# Mutating a nanobody against a DUF402 domain-containing protein

The target was a DUF402 domain-containing protein from Chloroflexota, and the sequence used may represent one domain of it. The site combined strands, loops and a helical stretch, offering both hydrophobic and charged side chains.

Target sequence: MLLEVTIRKLLVNGDQWASWRGYHIPVSDQYFVIWTPMGTAMHWKPGTWTSVKHTLVYFWSDAWHTLHAHYNDQGTCIGVYCDVVLPQAYDKQTANVAPELVYIDLYVDVVVEEDFNVYTKDQEVFERAARKFPLVKQSRQQSYAALDLLEQQAKSWTGPFAVIPRQLPRTDFALLDPLTAAEILRSASPA

Starting nanobody (VHH): EVQLLESGGGEVQPGGSLRLSCAASGFTVRLAVMSWYRQAPGKQREWVSVIMGGGVTLYAESVKGRFTISRDNAKNTLYLQMSSLRAEDTAVYYCTSISPFVGGRVKPGLYWGQGTLVTVKP

Co-folded model of the target and the binder:
């Protein structure tokens, strides 16, 4: 059975903005990948909704980003939502014994749409938060540097995008044992 | 469960140095986003510094170049090395953690120690 985990999106003051559950696929020692199947309950502060797409959520230690790759029922990638986040450490011990993964959002995002058009958003939200929270203000240079780099990497499908499959051979990962799920995902991943 | 205990405060002359410590229990400092805040009498609490994953650090402009945040993962302790101290640095200094892991679970919130007083004499 895949390890079920809770993902939590937090704000810089520690308040929870969102949570949902997913399944850890142990594909790599270099990053964490969480499968969130279609039909997952998404608990967001404005309200709860049901996911209408499958998602692979990627977490890298010490990175200023997380990536959410979205897939339809045929396993085709239909977009990527990329958060700029505060860097954190993620290690095997956390994934093996701590059934929770968190990221602390820094408001600005890169969006890769279904047609693979790329844009950035929420710079004004970032600036409002920066006026309120010194931590956000002092992270501005790093946040915008991360945003600009992610935008370029998304357009060329390089860097953190290089491991994201354009096509999955199946979407029933939650029913698979960990080794099988990891082998399938690893084989589908470009890098 | 989550506990943060500051120490190392005291009285110093202008231009002096102090090292503050924050002993953490109930979570691993290596995995946490940890900060120092301070509050002078009659003033609002202000952010001083943060240490994040990969050892990334940020500082308030008022302390940049004079203060250094660091951590010792073996001792599970956060530090603030303060030098070139000025009268305006007089404050109670607080250690904080954003949503640490406790027993394999995230504890959402911003957690605070009780503080340690730093007094820079005129």
């Amino acid at each position: 059975m895949l390890l079920e985990v809770t993902i939590r999106k937090l704000l810089v003051n520690g308040d929870q903005w969102a949570s949902w559950r997913g399944y850890h696929i142990p594909v790599s020692d270099q990053y964490f990948v969480i499968w969130t199947p279609m039909g997952t309950a998404m608990h967001w502060k404005p309200g709860t909704w049901t996911s209408v797409k499958h998602t692979l959520v990627y977490f890298w230690s010490d990175a200023w980003h997380t990536l959410h790759a979205h897939y339809n029922d045929q396993g085709t990638c239909i977009g990527v939502y990329c958060d700029v986040v505060l860097p954190q450490a993620y290690d095997k011990q956390t994934a093996n014994v701590a059934p929770e993964l968190v990221y602390i959002d820094l408001y600005v995002d890169v969006v890769v749409e279904e047609d693979f058009n790329v844009y950035t958003k929420d710079q004004e939200v970032f600036e409002r938060a920066a006026r309120k929270f010194p931590l956000v203000k002092q992270s501005r240079q790093q946040s915008y540097a991360a945003l600009d780099l992610l935008e370029q990497q998304a357009k060329s499908w390089t860097g953190p995008f290089a491991v994201i499959p354009r096509q999955l051979p199946r979407t029933d990962f939650a029913l698979l044992d960990p080794l099988t799920a990891a082998e399938i995902l690893r084989s589908a991943s470009p890098a | 469960e989550v506990q943060l205990l500051e120490s190392g405060g005291g009285e110093v002359q202008p231009g002096g140095s102090l090292r503050l410590s924050c002993a953490a229990s109930g979570f691993t400092v290596r995995l946490a986003v940890m900060s120092w805040y301070r509050q002078a009498p009659g003033k609002q609490r202000e952010w001083v510094s943060v240490i994040m994953g990969g050892g990334v650090t940020l500082y308030a402009e008022s302390v940049k170049g004079r203060f250094t945040i660091s951590r010792d993962n073996a001792k599970n302790t956060l530090y603030l090395q303060m030098s070139s101290l000025r009268a305006e640095d007089t404050a109670v200094y607080y250690c904080t953690s954003i949503s640490p892991f406790v027993g394999g679970r995230v504890k959402p919130g911003l957690y605070w120690g009780q503080g340690t007083l730093v007094t820079v004499k005129p």

Residues are numbered sequentially along each chain, not by an antibody scheme. At the start, the binder's CDR1 and CDR2 met the target loop from Leu86 to Asp91, CDR2 and the framework reached the helix around target Leu135, and CDR3 lay against the strands carrying target Arg8 and Val102.

Nothing was measured in a lab: the structures were predicted, and each effect was judged from the model's rating of the interface. Each trial modified the parent sequence, meaning the best design up to that point.

## Trial 1: L58Y

Binder Leu58, in CDR2, rested against Gln138 and Ser139 of the target helix. Replacing it with tyrosine was predicted to weaken binding greatly. The variant could not be placed reliably on the target, so any explanation is tentative, but the ring may have been too large for this spot.

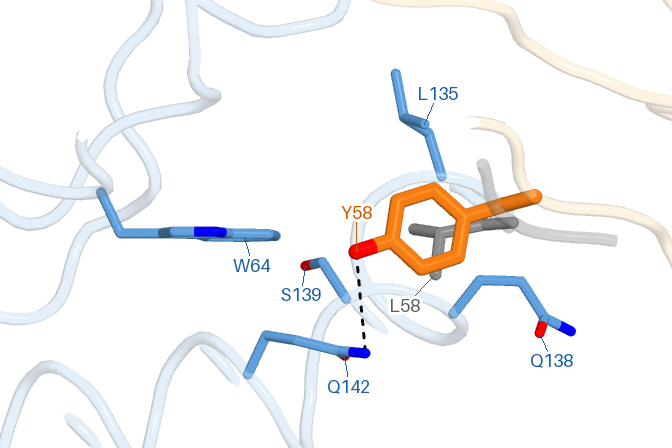
L58Y is shown near target Leu135, Gln138 and Ser139, with the old side chain gray, the new one orange and target residues blue. Here and below, any dashes link polar atoms that lie close in one sampled model; the discussion ignores those that don't recur across predictions.

## Trial 2: L31V + G53H + V106I

Binder Leu31 touched target Ala89, Gly53 shared a backbone hydrogen bond with target Pro87, and Val106 lay against target Arg8, Glu100 and Val102. With all three mutated, predicted binding was much weaker. No trustworthy complex emerged, and the loss could not be assigned to one mutation.

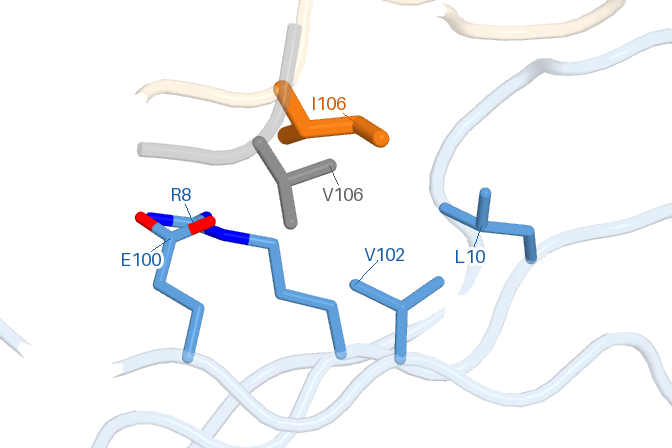
V106I is shown with target Arg8, Leu10, Glu100 and Val102.

## Trial 3: F101R

Arginine replaced binder Phe101, a CDR3 residue touching target Ala98 and Glu100. Predicted binding was weaker. The arginine contacted Glu100 and hydrogen-bonded to its backbone but formed no salt bridge, and binder Gly54 lost its bond to target Asp62. The new charge may have gained too little to repay its partial removal from water.

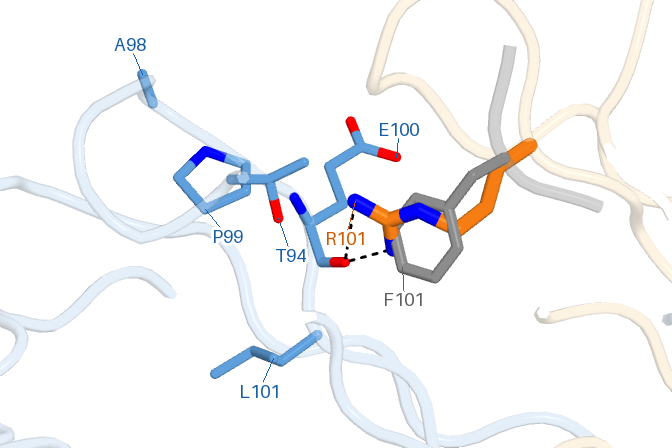
F101R appears beside target Ala98, Pro99 and Glu100.

## Trial 4: I98R

Binder Ile98, in CDR3, made a hydrophobic contact with target Ile104. Arginine here made predicted binding far weaker and left the binder's placement uncertain. A long, charged side chain probably suited this nonpolar contact poorly.

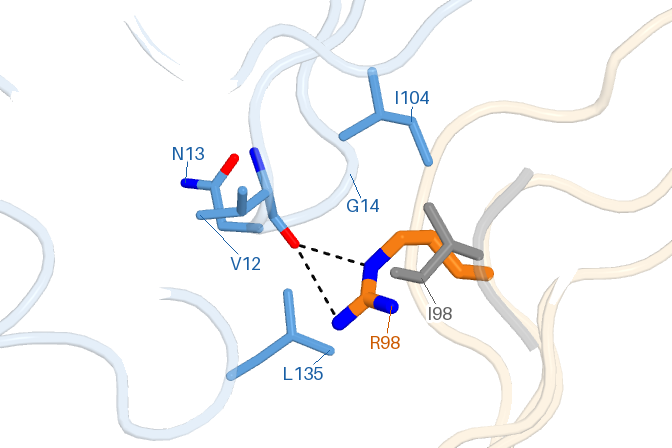
I98R is drawn among target Val12, Ile104 and Leu135.

## Trial 5: V106L

Binder Val106 sat against target Arg8, Glu100 and Val102, with its backbone bonded to Glu100. The change to leucine was predicted to weaken binding. Leucine kept that bond but traded packing against Glu100 for target Leu10, while CDR2 lost contacts with target Trp64 and Asp62. The compact valine may have fitted these strands better than a longer side chain.

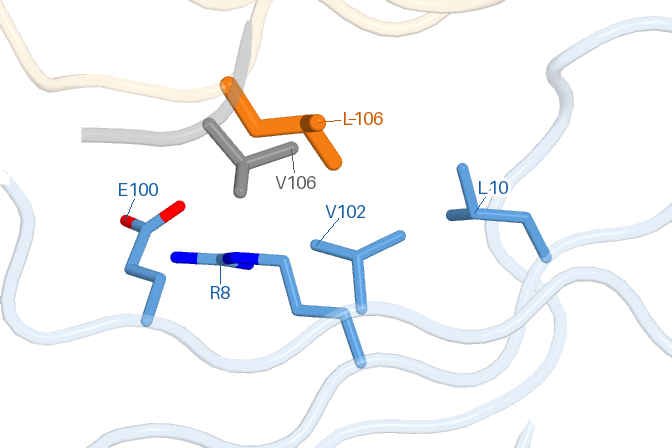
V106L is shown against target Arg8, Leu10, Glu100 and Val102.

## Trial 6: V50F + Y59S + F101R

In the binder, Val50 touched target Leu135, Tyr59 grazed target Gln138, and Phe101 met target Ala98 and Glu100. Mutating them together gave much weaker predicted binding. Phe50 still reached Leu135, Ser59 had no lasting contact, and Arg101 bonded to the Glu100 backbone. Packing was lost elsewhere at target Ala89, Leu86 and Arg8. F101R alone had cost less, suggesting that one or both CDR2 mutations added to the penalty.

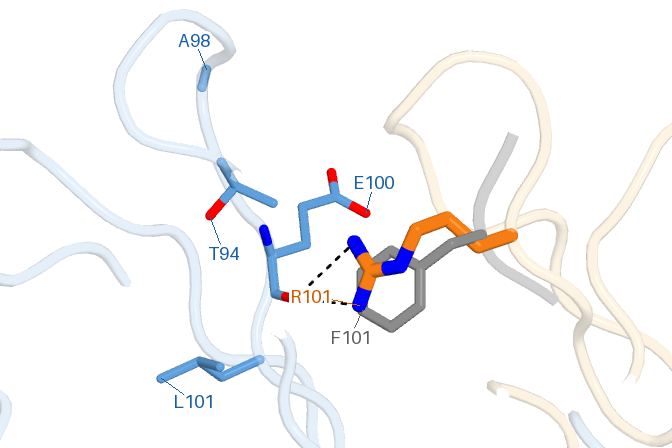
F101R is drawn with target Thr94, Ala98 and Glu100.

## Trial 7: L110M

Binder Leu110, late in CDR3, only brushed target Asn13 and Gly14. With methionine there, predicted binding was stronger, and the variant became the parent sequence. Met110 packed against Asn13, perhaps because its flexible, unbranched chain reached that loop more easily. Binder Leu31 and Trp47 gained contacts with target Thr94 and Leu135, respectively, and binder Lys64 hydrogen-bonded to target Gln138, although binder Met52 left target Trp64.

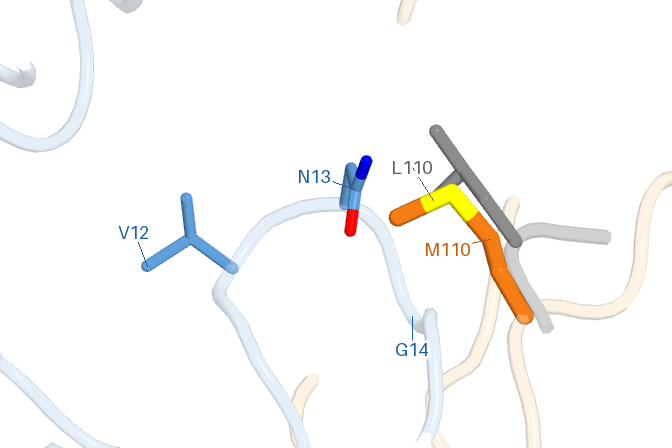
L110M appears beside target Val12, Asn13 and Gly14.

## Trial 8: M52I + L58N + G103W

Binder Met52 lay on target Leu86 and Pro87, Leu58 met target Gln138 and Ser139, and Gly103 had no regular partner. The combination was predicted to weaken binding sharply. Ile52 exchanged Leu86 for target Trp64, Asn58 bonded to the Gln138 backbone but left Ser139, and Trp103 hardly reached target Val97. The new polar bond may not have offset the disturbed packing.

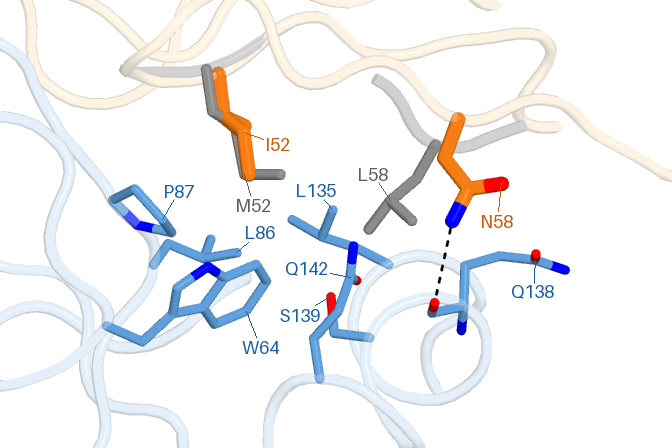
L58N and M52I are shown with target Trp64, Leu86, Pro87, Gln138 and Ser139.

## Trial 9: R30Y + G53N + V102I

Binder Arg30 formed a salt bridge with target Asp91, Gly53 bonded to the backbone of target Pro87, and the binder's own Val102 made no persistent contact. Predicted binding was far weaker after these mutations. Tyr30 hydrogen-bonded to target Lys92, Asn53 bonded to target Gln88, Ala89 and Lys92, and Ile102 stayed unengaged. These bonds apparently did not make up for the lost salt bridge, backbone pairing and CDR1 packing.

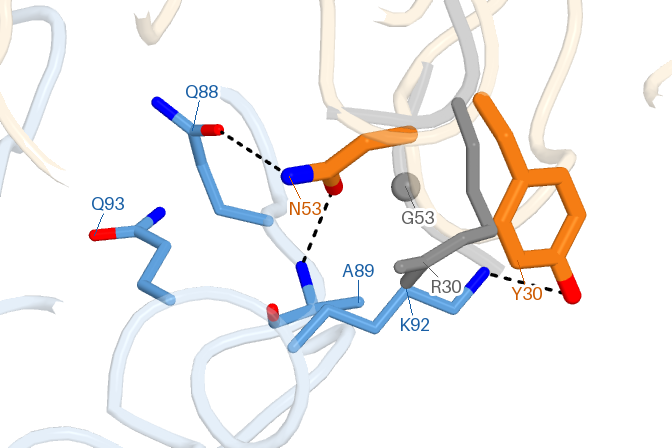
G53N and R30Y are shown near target Gln88, Ala89 and Lys92, with the old binder laid onto the new pose.

## Trial 10: F101P

In the parent sequence, binder Phe101 touched target Thr94, Ala98 and Glu100. Proline was predicted to strengthen binding, and it was carried forward with L110M. The contacts did not explain this: Pro101 had no stable partner, and binder Leu31 lost Thr94. Because proline restricts the backbone, it may have favored a useful CDR3 shape.

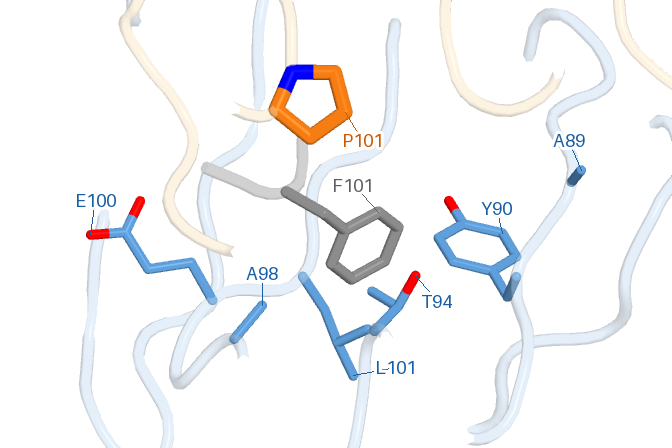
F101P is drawn near target Thr94, Ala98 and Glu100.

## Trial 11: G55N + S99G + P101I

Binder Gly55 and Pro101 had no consistent target contact, while Ser99 skimmed target Leu10 and Gly14. Together the mutations gave stronger predicted binding, and all three entered the parent sequence. Ile101 packed against target Val102, whereas Asn55 and Gly99 made little or no contact. Binder Arg105 and Val106 gained packing with target Glu100 and Arg8, respectively. CDR3 may have settled more closely onto the strands, though no mutation was isolated.

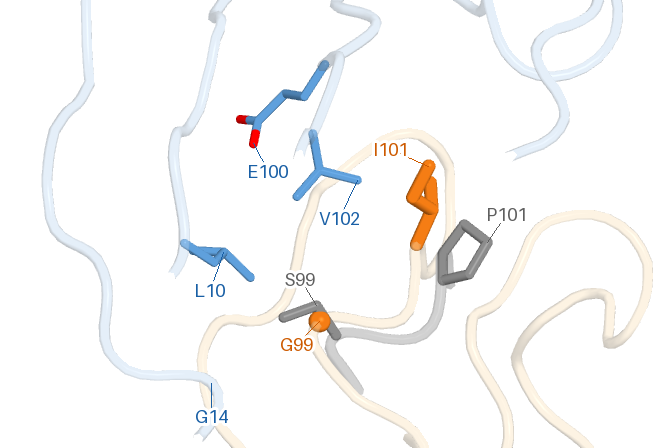
S99G and P101I appear with target Leu10, Gly14, Glu100 and Val102.

## Trial 12: V33Q + G104A + P108Y

Binder Val33 touched target Gln88 and Ile104, Gly104 paired with the backbone of target Glu100, and Pro108 rested on target Leu10 and Gln16. This set was predicted to weaken binding. Gln33 added hydrogen bonds to target Pro87 and Gln88, and Tyr108 spread across the strands and bonded to Glu100. However, binder positions 104 and 106 both lost their backbone bonds to Glu100, suggesting that the new contacts displaced more useful ones.

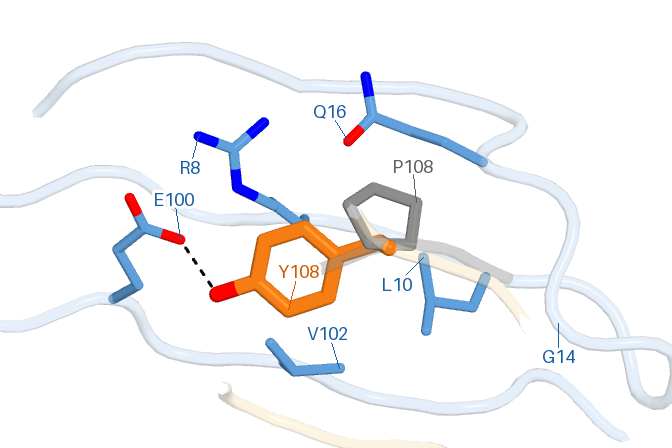
P108Y is shown among target Arg8, Leu10, Gln16, Glu100 and Val102.

## Trial 13: L58G + I98L + R105K

Binder Leu58 contacted target Gln138 and Ser139, Ile98 met target Ile104, and Arg105 leaned on target Glu100. Predicted binding came out weaker. Leu98 and Lys105 kept those partners, and Leu98 added target Val12, but Gly58 scarcely reached the helix. Binder Trp47 and Lys64 also lost contacts there, so a looser hold on the helix was a plausible cause.

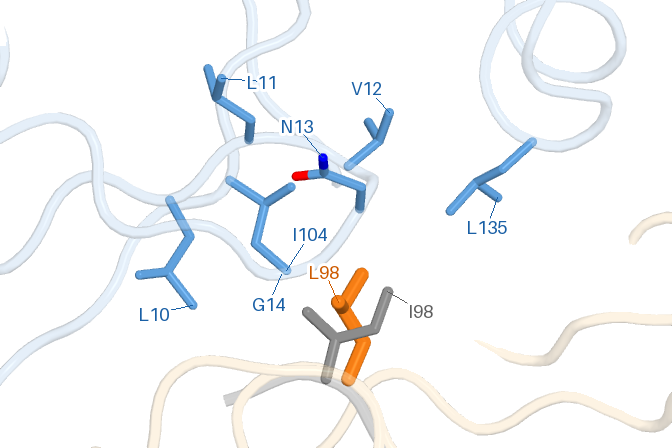
I98L is drawn with target Val12, Ile104 and Leu135.

## Trial 14: G53N + L58H + V106Y

Binder Gly53 bonded to target Pro87, Leu58 lay on the target helix, and Val106 held target Arg8, Glu100 and Val102. Changing all three made predicted binding much weaker. The binder shifted, with Asn53 bonding to target Ala89, His58 moving to target Leu86 and Pro87, and Tyr106 meeting target Arg8, Leu10 and Gln16. The salt bridge to target Asp91 disappeared. The original arrangement probably could not accommodate this set of side chains.

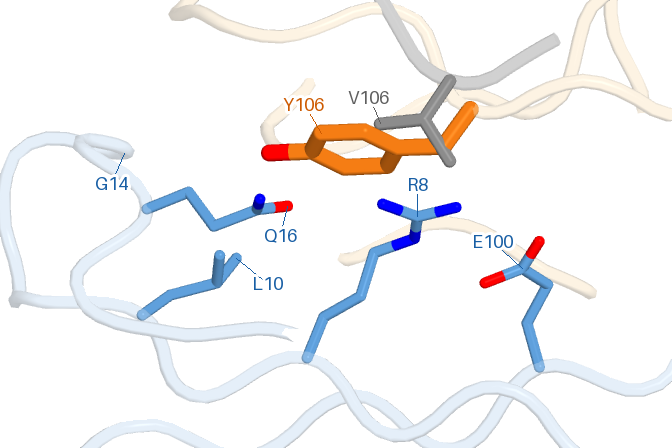
V106Y is shown near target Arg8, Leu10 and Gln16, with the old binder superimposed on the new pose.

## Trial 15: M52K

Binder Met52 covered the nonpolar target residues Leu86 and Pro87. Lysine was predicted to weaken binding substantially. It kept both contacts and added hydrogen bonds to target Pro87 and Gln88, but binder Val33 lost Gln88 and binder Leu58 lost target Gln138. Placing a charge on this hydrophobic patch likely cost more than the bonds returned.

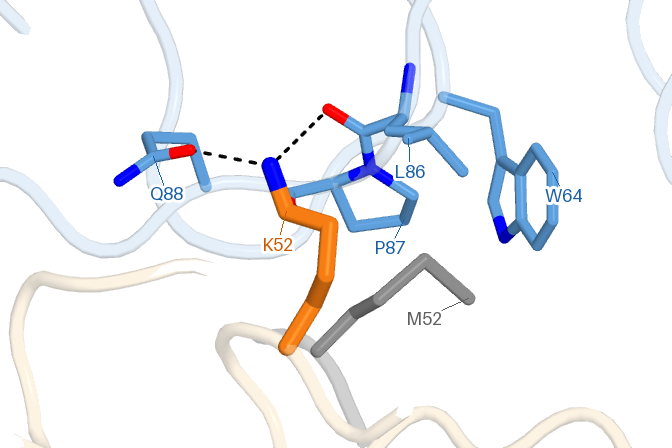
M52K appears with target Trp64, Leu86, Pro87 and Gln88.

## Trial 16: G53L

Binder Gly53, whose backbone paired with that of target Pro87, became leucine. Predicted binding was far weaker. Leu53 touched target Gln88 and Ala89, but the Pro87 bond vanished, as did the bond from binder Gly54 to target Asp62. Having no side chain probably let glycine approach the target loop closely, which would also fit the earlier trials containing histidine or asparagine here.

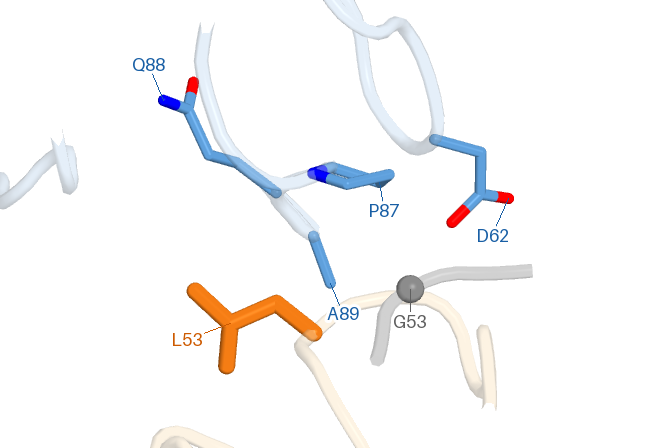
G53L is drawn beside target Asp62, Pro87, Gln88 and Ala89.

## Trial 17: G54K + G109L + M110T

The backbones of binder Gly54 and Gly109 bonded to target Asp62 and Gly14, respectively, and Met110 touched target Asn13. Weaker predicted binding followed these mutations. Lys54 kept the Asp62 bond and formed a salt bridge with target Asp91, while Thr110 bonded to the Asn13 backbone. Yet Leu109 lost the Gly14 bond and binder Gly53 lost its bond to target Pro87, which may have outweighed the gains.

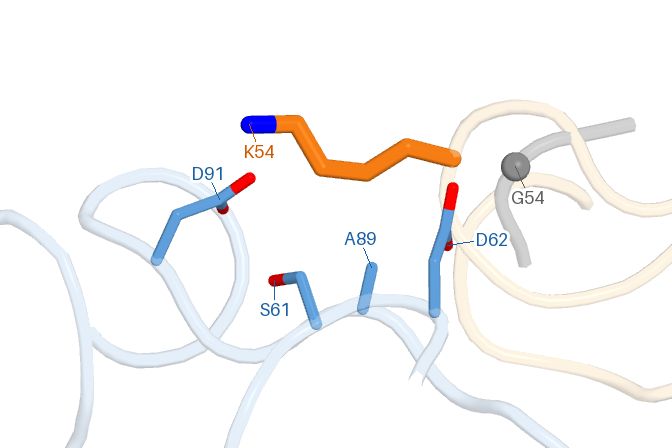
G54K is shown with target Ser61, Asp62, Ala89 and Asp91.

## Trial 18: S35R + L58V + G104A

Binder Ser35 lightly touched target Leu135, Leu58 met target Gln138 and Ser139, and Gly104 bonded to the backbone of target Glu100. The mutations were predicted to weaken binding greatly. Arg35 packed against Leu135 and bonded to the backbone of target Val12, while Val58 kept only Gln138. Ala104 lost its bond, and its CDR3 neighbors lost packing. Trial 12 had shown the same pattern, hinting that this loop needed glycine, although G104A was never tested alone.

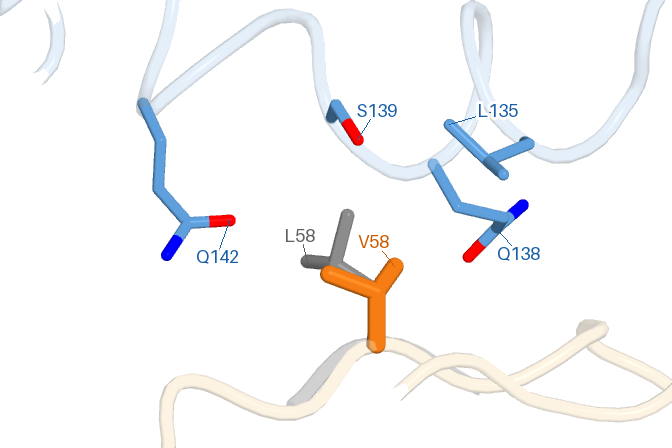
L58V appears against target Leu135, Gln138, Ser139 and Gln142.

## The resulting design

The best design came from trial 11 and carried G55N + S99G + F101I + L110M relative to the start. Its predicted binding was much stronger than that of the starting nanobody, and its interface was modelled with confidence.

Final sequence: EVQLLESGGGEVQPGGSLRLSCAASGFTVRLAVMSWYRQAPGKQREWVSVIMGGNVTLYAESVKGRFTISRDNAKNTLYLQMSSLRAEDTAVYYCTSIGPIVGGRVKPGMYWGQGTLVTVKP

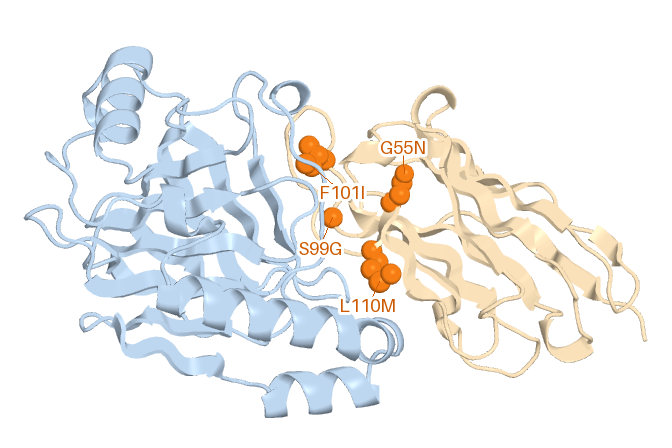
The whole final complex is shown with the target pale blue, the binder pale orange and the side chains that differ from the start as orange spheres.

## What this target wants from a binder

The predictions favored nonpolar side chains of closely matched size at the main packing positions: binder Met52 on target Leu86 and Pro87, Leu58 on target Gln138 and Ser139, Ile98 on target Ile104, and Val106 on target Arg8, Glu100 and Val102. A lone mutation at each was predicted to weaken binding. Around them, the best design kept binder Trp47 and Val50 on target Leu135, and the salt bridge from binder Arg30 to target Asp91.

They also favored glycine where the binder's backbone bonded to the target, most clearly at position 53, with evidence only from combined mutations at 54, 104 and 109. Gains came at more adaptable binder positions: methionine at 110, and proline or, alongside G55N + S99G, isoleucine at 101.

On these predictions, the changes to avoid are positive charge at binder positions 52, 98 and 101, extra bulk at 58 and 106, and a side chain at 53. Added hydrogen bonds repeatedly failed to improve predicted binding when existing packing or backbone pairing was lost along the way.